Designing an antibody against a Pseudonocardiaceae glutaredoxin

The site on this glutaredoxin from Pseudonocardiaceae poses a mixed chemical problem. Glutamates and arginines crowd one helix, while the neighboring strands and loops mingle acidic and polar side chains with alanine, cysteine and tryptophan. An antibody Fv has to accommodate both signs of charge while covering the nonpolar surface between them. All structures and binding effects described here are computed, and none has been measured.

The target sequence is: MHQVTVMTRQGCPACERAERDVARICAEVGAEWAACDVDTDPEWRAEYGDRVPVILVDGAEHGYWSVEEDRLRRALA

The starting Fv, numbered sequentially along each chain, is: VH: QVQLQQSGADLVRPGASVKLSCTASGFTFTMHDIHWVKQRPEQGLEWIGRIYPGNGDTKYAPKFQDKATLTADTSSNTAYLQLSSLTSEDTAVYYCGRDHNFASWGQGTTLTVSS VL: DIVMTQSQKLMSTSVGDRVSITCKASQIIGTKLAWYQQKPGQSPKPLIYLADLRQTGVPDRFTGSGSGTDFTLTINNVQSDDLADYFCLQTYSKPLTFGAGTKLELK

This is the structural model for those sequences.
């Protein structure tokens, strides 16, 4: 069972698109997902804040700025 | 299957405190927010706040800042809502939910504060 | 705080009808809007998230639409099992805020 996390920021159109793609893909393959606001944790802001959206799979960075659907689906297989 | 199992109904006196629980299963507890809401028939649903069990970070709605305390115990996968200085206005059904989209809801805990 | 307004508190309908329940935000929230169904004595049931994405297991006669400030939940071919309260939630900013709800009842 895989977990996808989208590191996001308020007012970020690319983050909204990534969240929608992750939500759809995770529903189709049966993976869990969450969105985390980088501005609520200083460590998240420092690590991810300049590159949102960042996509993590099982806590490990998988990609950023956009969701590459085929690549994400393979990581969740 | 994601589950949020809440503690049973409680009857308490004004001025007391109460601690409501929400036990999670079917997902990684430390990687998701747990949110709390209050529901009263005439007042609708009100967001109390949320906790991220992975680091203990909390955020509260301003009206609940001095009323509610959110904690989590990662060894038992349980989130807690503590309500202090209870009044009749605290009589409500309280729900926990996973993440800000509330894709999963607990079954609710009815709290009655009787004077 | 972002105010979510559901202007219709009560809507009467018949089985087979198409109904639209609206929700208006007091400021632009993008697509950060969810819809829930609640029946007496039960916890809310998620229907739609991110304005138009259907939760797993929700029949396709439930559709969400809108962005910005104006959002709609549409129920096609209303069934008796759809008689419930429906409310929206904005997930754009904290505090998260709910609409007051729209009760759907049978004529």

At the outset, the heavy chain covers the target's strands and the region around Asp41 and Trp44, with heavy-chain Arg98 forming a salt bridge to target Glu32. The light chain lies along the helix carrying target Glu19 and Arg20. Each design is built on the current lead and compared with it.

Heavy-chain Y52F is predicted to be very harmful. The CDR-H2 tyrosine packs against target Cys36 and Trp44, but with phenylalanine the complex cannot be modelled with confidence. Only a hydroxyl is removed, so the packing contacts alone do not explain the loss.

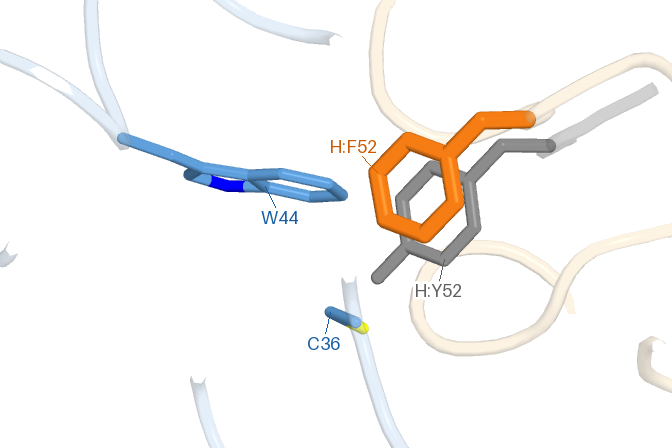
Heavy-chain Y52F beside target Cys36 and Trp44, with the old side chain in gray, the new one in orange and target residues in blue. Each close-up shows one of several predicted models, with close polar atoms joined by dashes; only those that persist from model to model count as bonds in the text.

With heavy-chain H32E+R50F, computed binding goes down sharply and no reliable pose emerges. Heavy-chain His32, in CDR-H1, hydrogen-bonds to target Gln3 and packs against it and Ala34, whereas heavy-chain Arg50 only grazes target Thr40. A carboxylate may be unwelcome near target Glu32, though either mutation could be responsible.

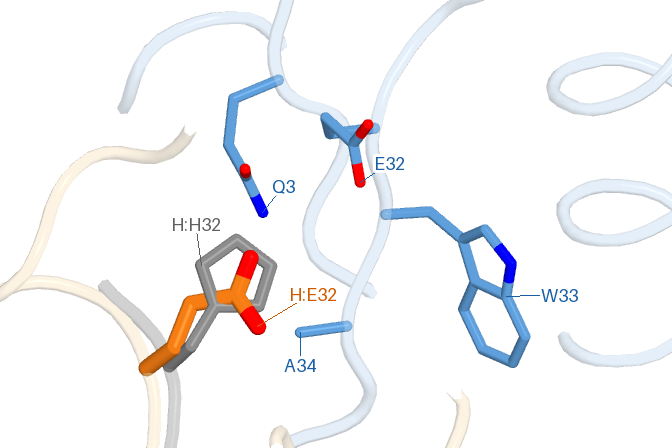
Heavy-chain H32E, laid onto the earlier design's pose, with target Gln3, Glu32, Trp33 and Ala34.

Light-chain L53F+T56V, both in CDR-L2, is expected to help. Leucine packs only on target Arg20, while phenylalanine spans Arg20, Ala23 and Arg24, plausibly because a flat ring suits the alanine methyl and the arginines' aliphatic stems. The threonine brushes target Ala27, and the valine makes no lasting contact. Nearby, light-chain Thr31 gains a hydrogen bond to target Arg20 and light-chain Leu50 reaches target Trp33, while light-chain Tyr49 loses its packing on target Ala23. The ring is the likelier contributor, but it is not tested alone. The pair becomes the current lead.

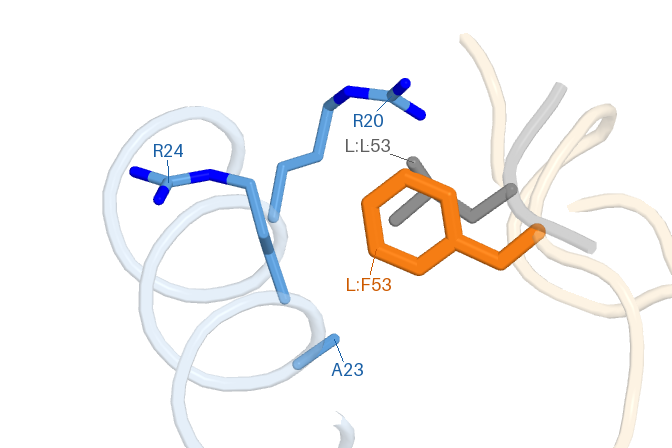
Light-chain L53F with target Arg20, Ala23 and Arg24.

Heavy-chain D57N is computed to be favorable. In the current lead this CDR-H2 aspartate packs on target Thr40. Asparagine hydrogen-bonds to that residue's backbone, and heavy-chain Arg50 now packs on the threonine too. The amide offers a hydrogen-bond donor and probably relieves repulsion from target Asp41. The mutation is carried forward.

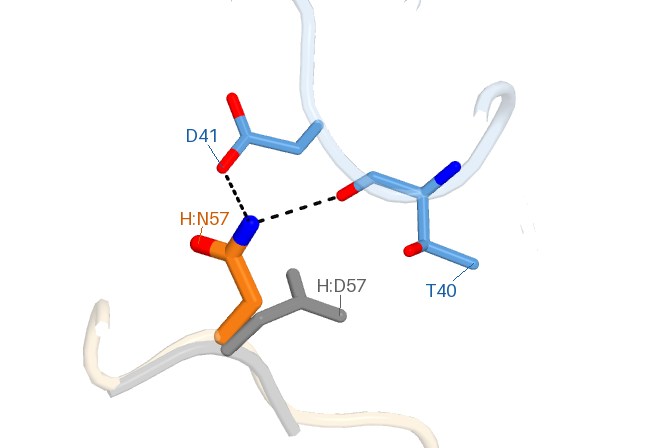
Heavy-chain D57N with target Thr40 and Asp41.

Light-chain D52L is expected to hurt badly. The CDR-L2 aspartate forms a salt bridge with target Arg20, and with leucine the antibody's placement becomes uncertain. Leucine is similar in shape but cannot pair with a guanidinium, which suggests that the charge matters.

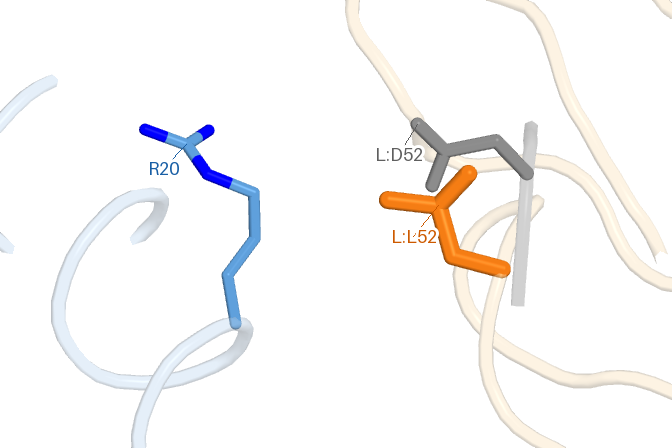
Light-chain D52L with target Arg20.

For heavy-chain R50I+Y92W on the light chain, computed binding goes down. Heavy-chain Arg50 by now hydrogen-bonds to target Thr40 as well as packing on it, and the shorter, nonpolar isoleucine does neither. In CDR-L3, tryptophan trades the tyrosine's packing on target Gln10 for Gly11. Heavy-chain Tyr52 and Asn57 pick up contacts between target Asp37 and Asp41, apparently without compensating. The cost cannot be assigned to either mutation.

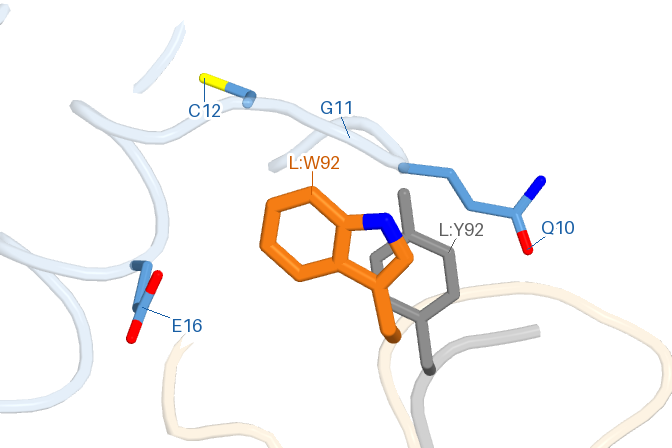
Light-chain Y92W with target Gln10, Gly11, Cys12 and Glu16.

Light-chain Y49E is computed to be strongly unfavorable. This framework tyrosine only skims target Ala23, Ala27 and Trp33. Glutamate hydrogen-bonds to that tryptophan and packs against it, but the whole pose shifts. The heavy chain finds new contacts, including a salt bridge to target Asp41, while its Met31, Tyr52 and Asn57 let go of target Gln3, Cys36 and Thr40, respectively. A charge on this largely nonpolar patch seems to be accommodated only by disturbing the rest of the interface.

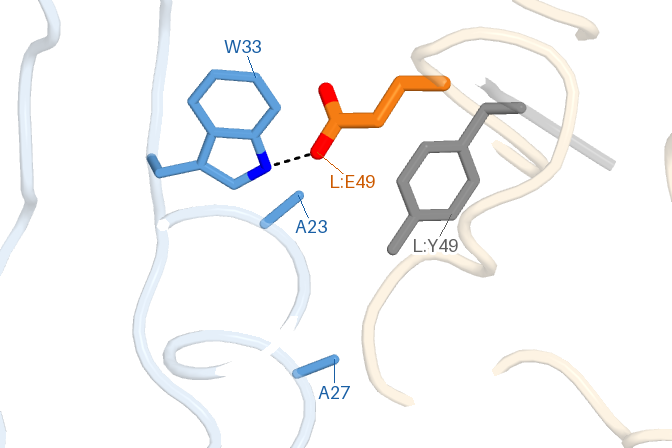
Light-chain Y49E with target Ala23, Ala27 and Trp33.

Computed binding goes down steeply with light-chain K32Y. The CDR-L1 lysine makes a salt bridge to target Glu19, and the tyrosine variant has no trustworthy pose. With target Glu16 also nearby, this end of the helix probably calls for a flexible cation rather than a neutral ring.

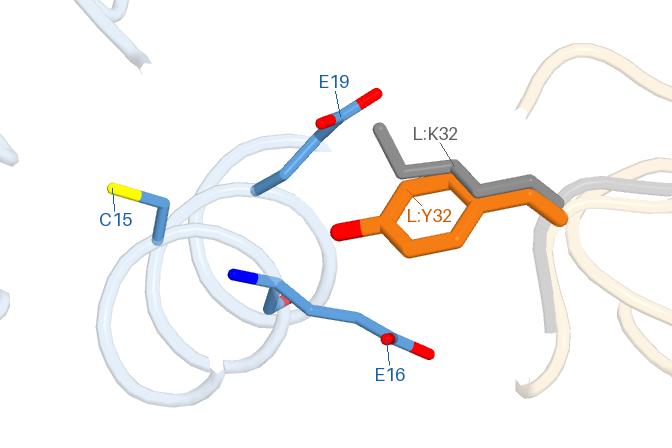
Light-chain K32Y, laid onto the earlier design's pose, with target Cys15, Glu16 and Glu19.

Heavy-chain D99G is predicted to be harmful. The aspartate barely meets target Trp33 and Ala34, and glycine has no stable contact. So little is lost directly that the cause may lie in a more flexible CDR-H3.

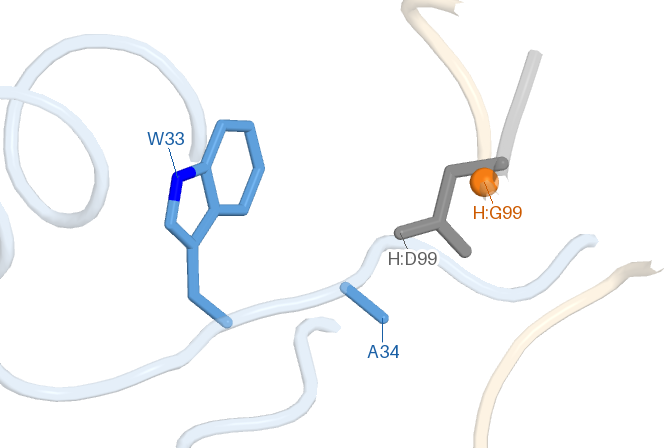
Heavy-chain D99G with target Trp33 and Ala34.

Heavy-chain H32Y+N57D is expected to hurt severely. It replaces both the histidine bonded to target Gln3 and the asparagine bonded to the backbone of target Thr40, and the modelled complex becomes unreliable. Earlier leads keep their pose with the aspartate, so suspicion falls on the bulkier tyrosine, although the reversion probably adds to the cost.

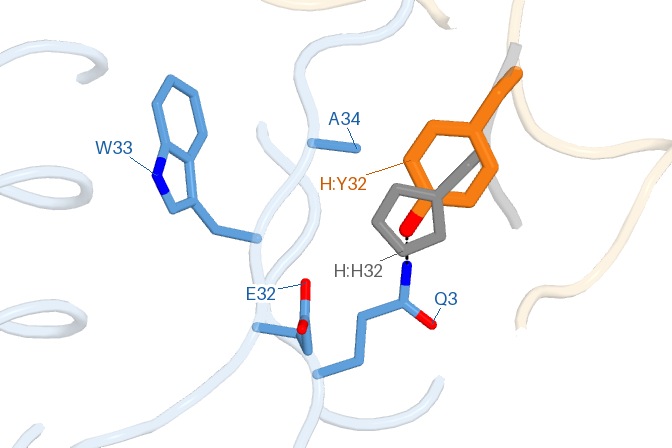
Heavy-chain H32Y with target Gln3, Glu32, Trp33 and Ala34.

Light-chain D52Y is computed to be highly unfavorable. The salt bridge to target Arg20 is again given up, and again no convincing pose results. Tyrosine can in principle stack on an arginine or hydrogen-bond to it, yet it fails as leucine does, strengthening the case for a negative charge.

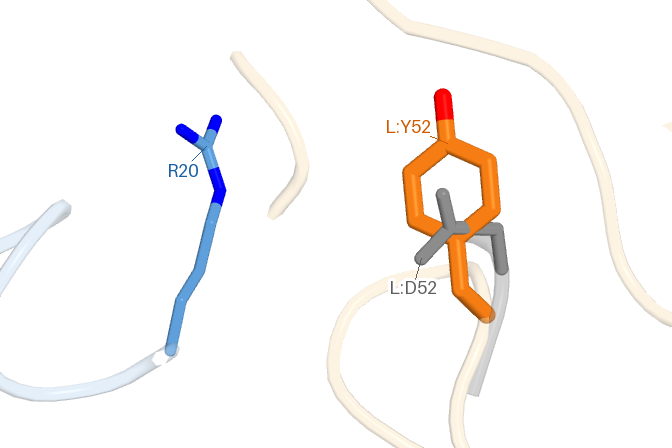
Light-chain D52Y with target Arg20.

Heavy-chain N57Q is predicted to be harmless but no improvement. The longer glutamine packs on target Thr40 instead of bonding to its backbone, and light-chain Thr31 adds packing on target Arg20. That backbone bond therefore looks dispensable, and asparagine's advantage over aspartate may come mainly from being neutral. The current lead keeps asparagine.

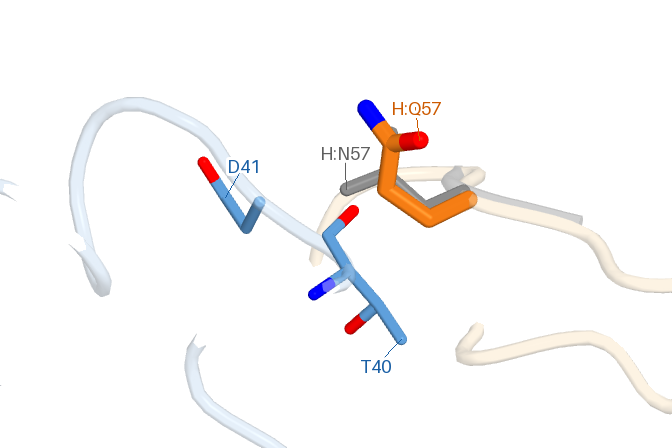
Heavy-chain N57Q with target Thr40 and Asp41.

Light-chain L50K is predicted to do serious harm. This CDR-L2 leucine packs on target Arg20 and Trp33 and makes a backbone hydrogen bond with the arginine. With lysine, the docking is no longer well defined. The likely trouble is a positive charge beside the arginine, where a nonpolar side chain fits.

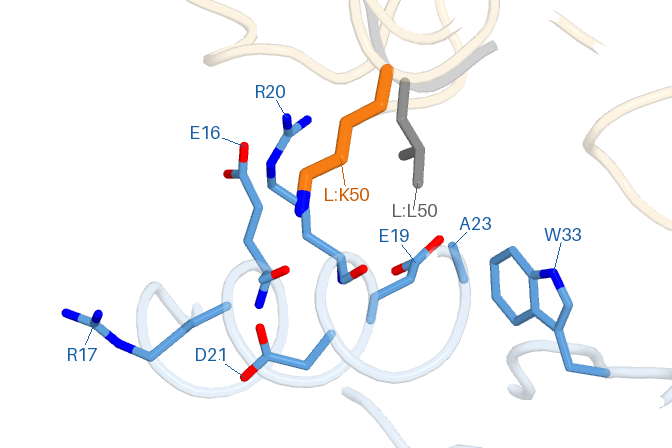
Light-chain L50K, laid onto the earlier design's pose, with target residues including Glu19, Arg20, Ala23 and Trp33.

Combining heavy-chain Y52V+L50P on the light chain makes computed binding go down drastically, with no dependable pose. Valine lacks the ring that covers target Cys36 and Trp44. Proline has less reach than leucine toward target Arg20 and Trp33, and may distort the backbone. Either could suffice.

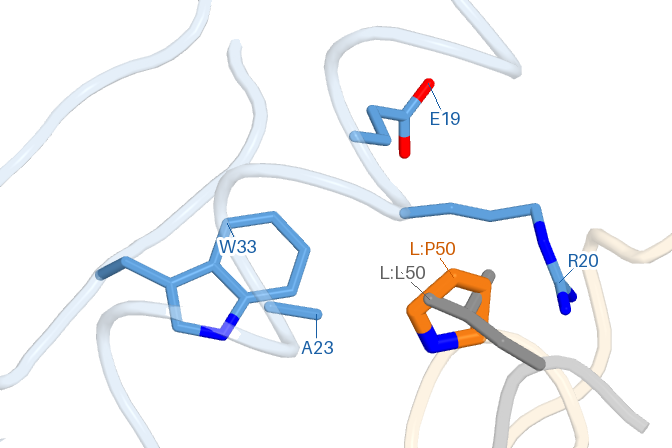
Light-chain L50P with target Glu19, Arg20, Ala23 and Trp33.

Light-chain L50R is expected to hurt a great deal. The leucine's packing on target Arg20 and Trp33 gives way to another unresolved complex. As with lysine, a long cation appears ill suited here, despite the nearby target Glu19.

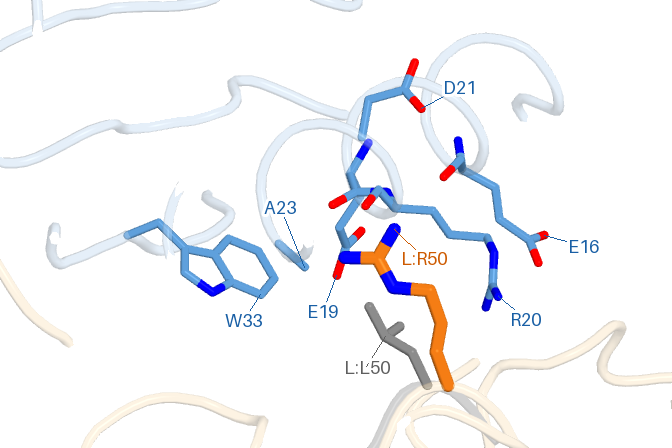
Light-chain L50R, laid onto the earlier design's pose, with target residues including Glu19, Arg20, Ala23 and Trp33.

With heavy-chain F102H, computed binding goes up. The CDR-H3 phenylalanine has no persistent target contact, and histidine only brushes target Glu32 and Trp33, but the adjacent heavy-chain Asn101 now packs on that tryptophan. A smaller, more polar side chain may let the loop settle closer. This design becomes the current lead.

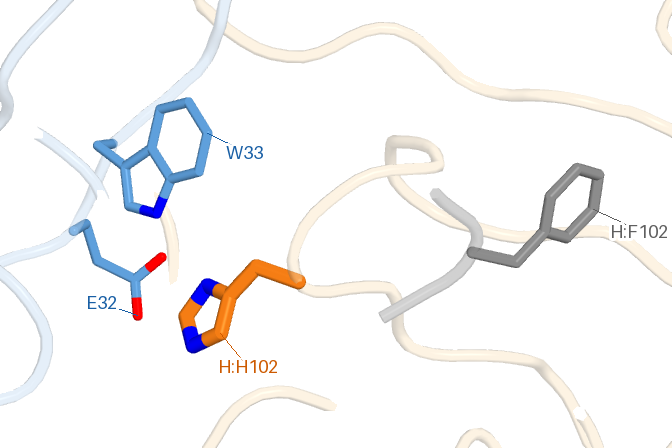
Heavy-chain F102H with target Glu32 and Trp33, the old binder laid onto the new pose.

Heavy-chain H102S leaves computed binding essentially unchanged. Serine keeps the faint touch on target Glu32 and drops the one on Trp33. Since it does about as well, the earlier gain probably owes more to removing phenylalanine than to anything specific to imidazole. Histidine stays.

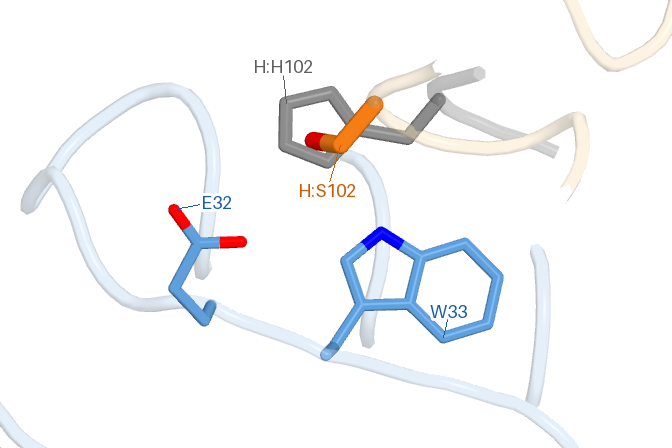
Heavy-chain H102S with target Glu32 and Trp33.

The best design overall carries heavy-chain D57N+F102H and light-chain L53F+T56V. It has a confidently modelled interface and is predicted to bind far better than the start.

Its sequence is: VH: QVQLQQSGADLVRPGASVKLSCTASGFTFTMHDIHWVKQRPEQGLEWIGRIYPGNGNTKYAPKFQDKATLTADTSSNTAYLQLSSLTSEDTAVYYCGRDHNHASWGQGTTLTVSS VL: DIVMTQSQKLMSTSVGDRVSITCKASQIIGTKLAWYQQKPGQSPKPLIYLADFRQVGVPDRFTGSGSGTDFTLTINNVQSDDLADYFCLQTYSKPLTFGAGTKLELK

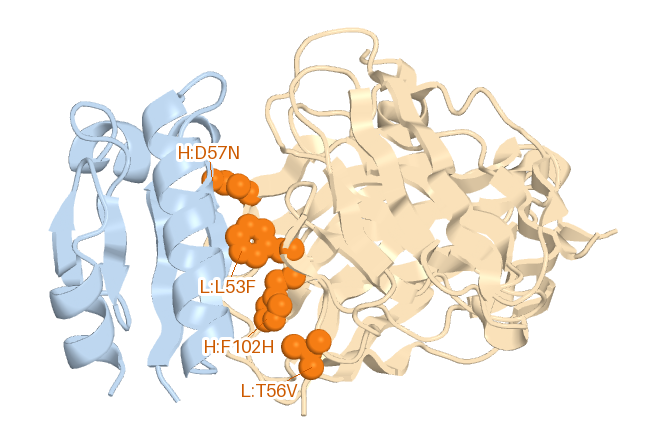
The whole final complex, with the target in pale blue, the antibody in pale orange and side chains that differ from the start as orange spheres.

Along the target's helix, the predictions favor matched charges beside nonpolar packing: light-chain Lys32 against target Glu19, light-chain Asp52 against target Arg20, and light-chain Leu50 against target Trp33. Light-chain Phe53 covers target Arg20, Ala23 and Arg24, though its benefit is seen only together with light-chain Val56. Across the rest of the site, they favor keeping heavy-chain Tyr52, hydroxyl included, on target Cys36 and Trp44, and probably heavy-chain His32 at target Gln3. The salt bridge from heavy-chain Arg98 to target Glu32 is present at both start and finish but is untested. Heavy-chain position 57 prefers a neutral amide near target Thr40 and Asp41, and heavy-chain position 102 prefers histidine or serine to phenylalanine. The predictions argue against neutralizing either light-chain salt bridge, placing a cation at light-chain position 50 or glutamate at light-chain position 49, and trimming heavy-chain Asp99 to glycine.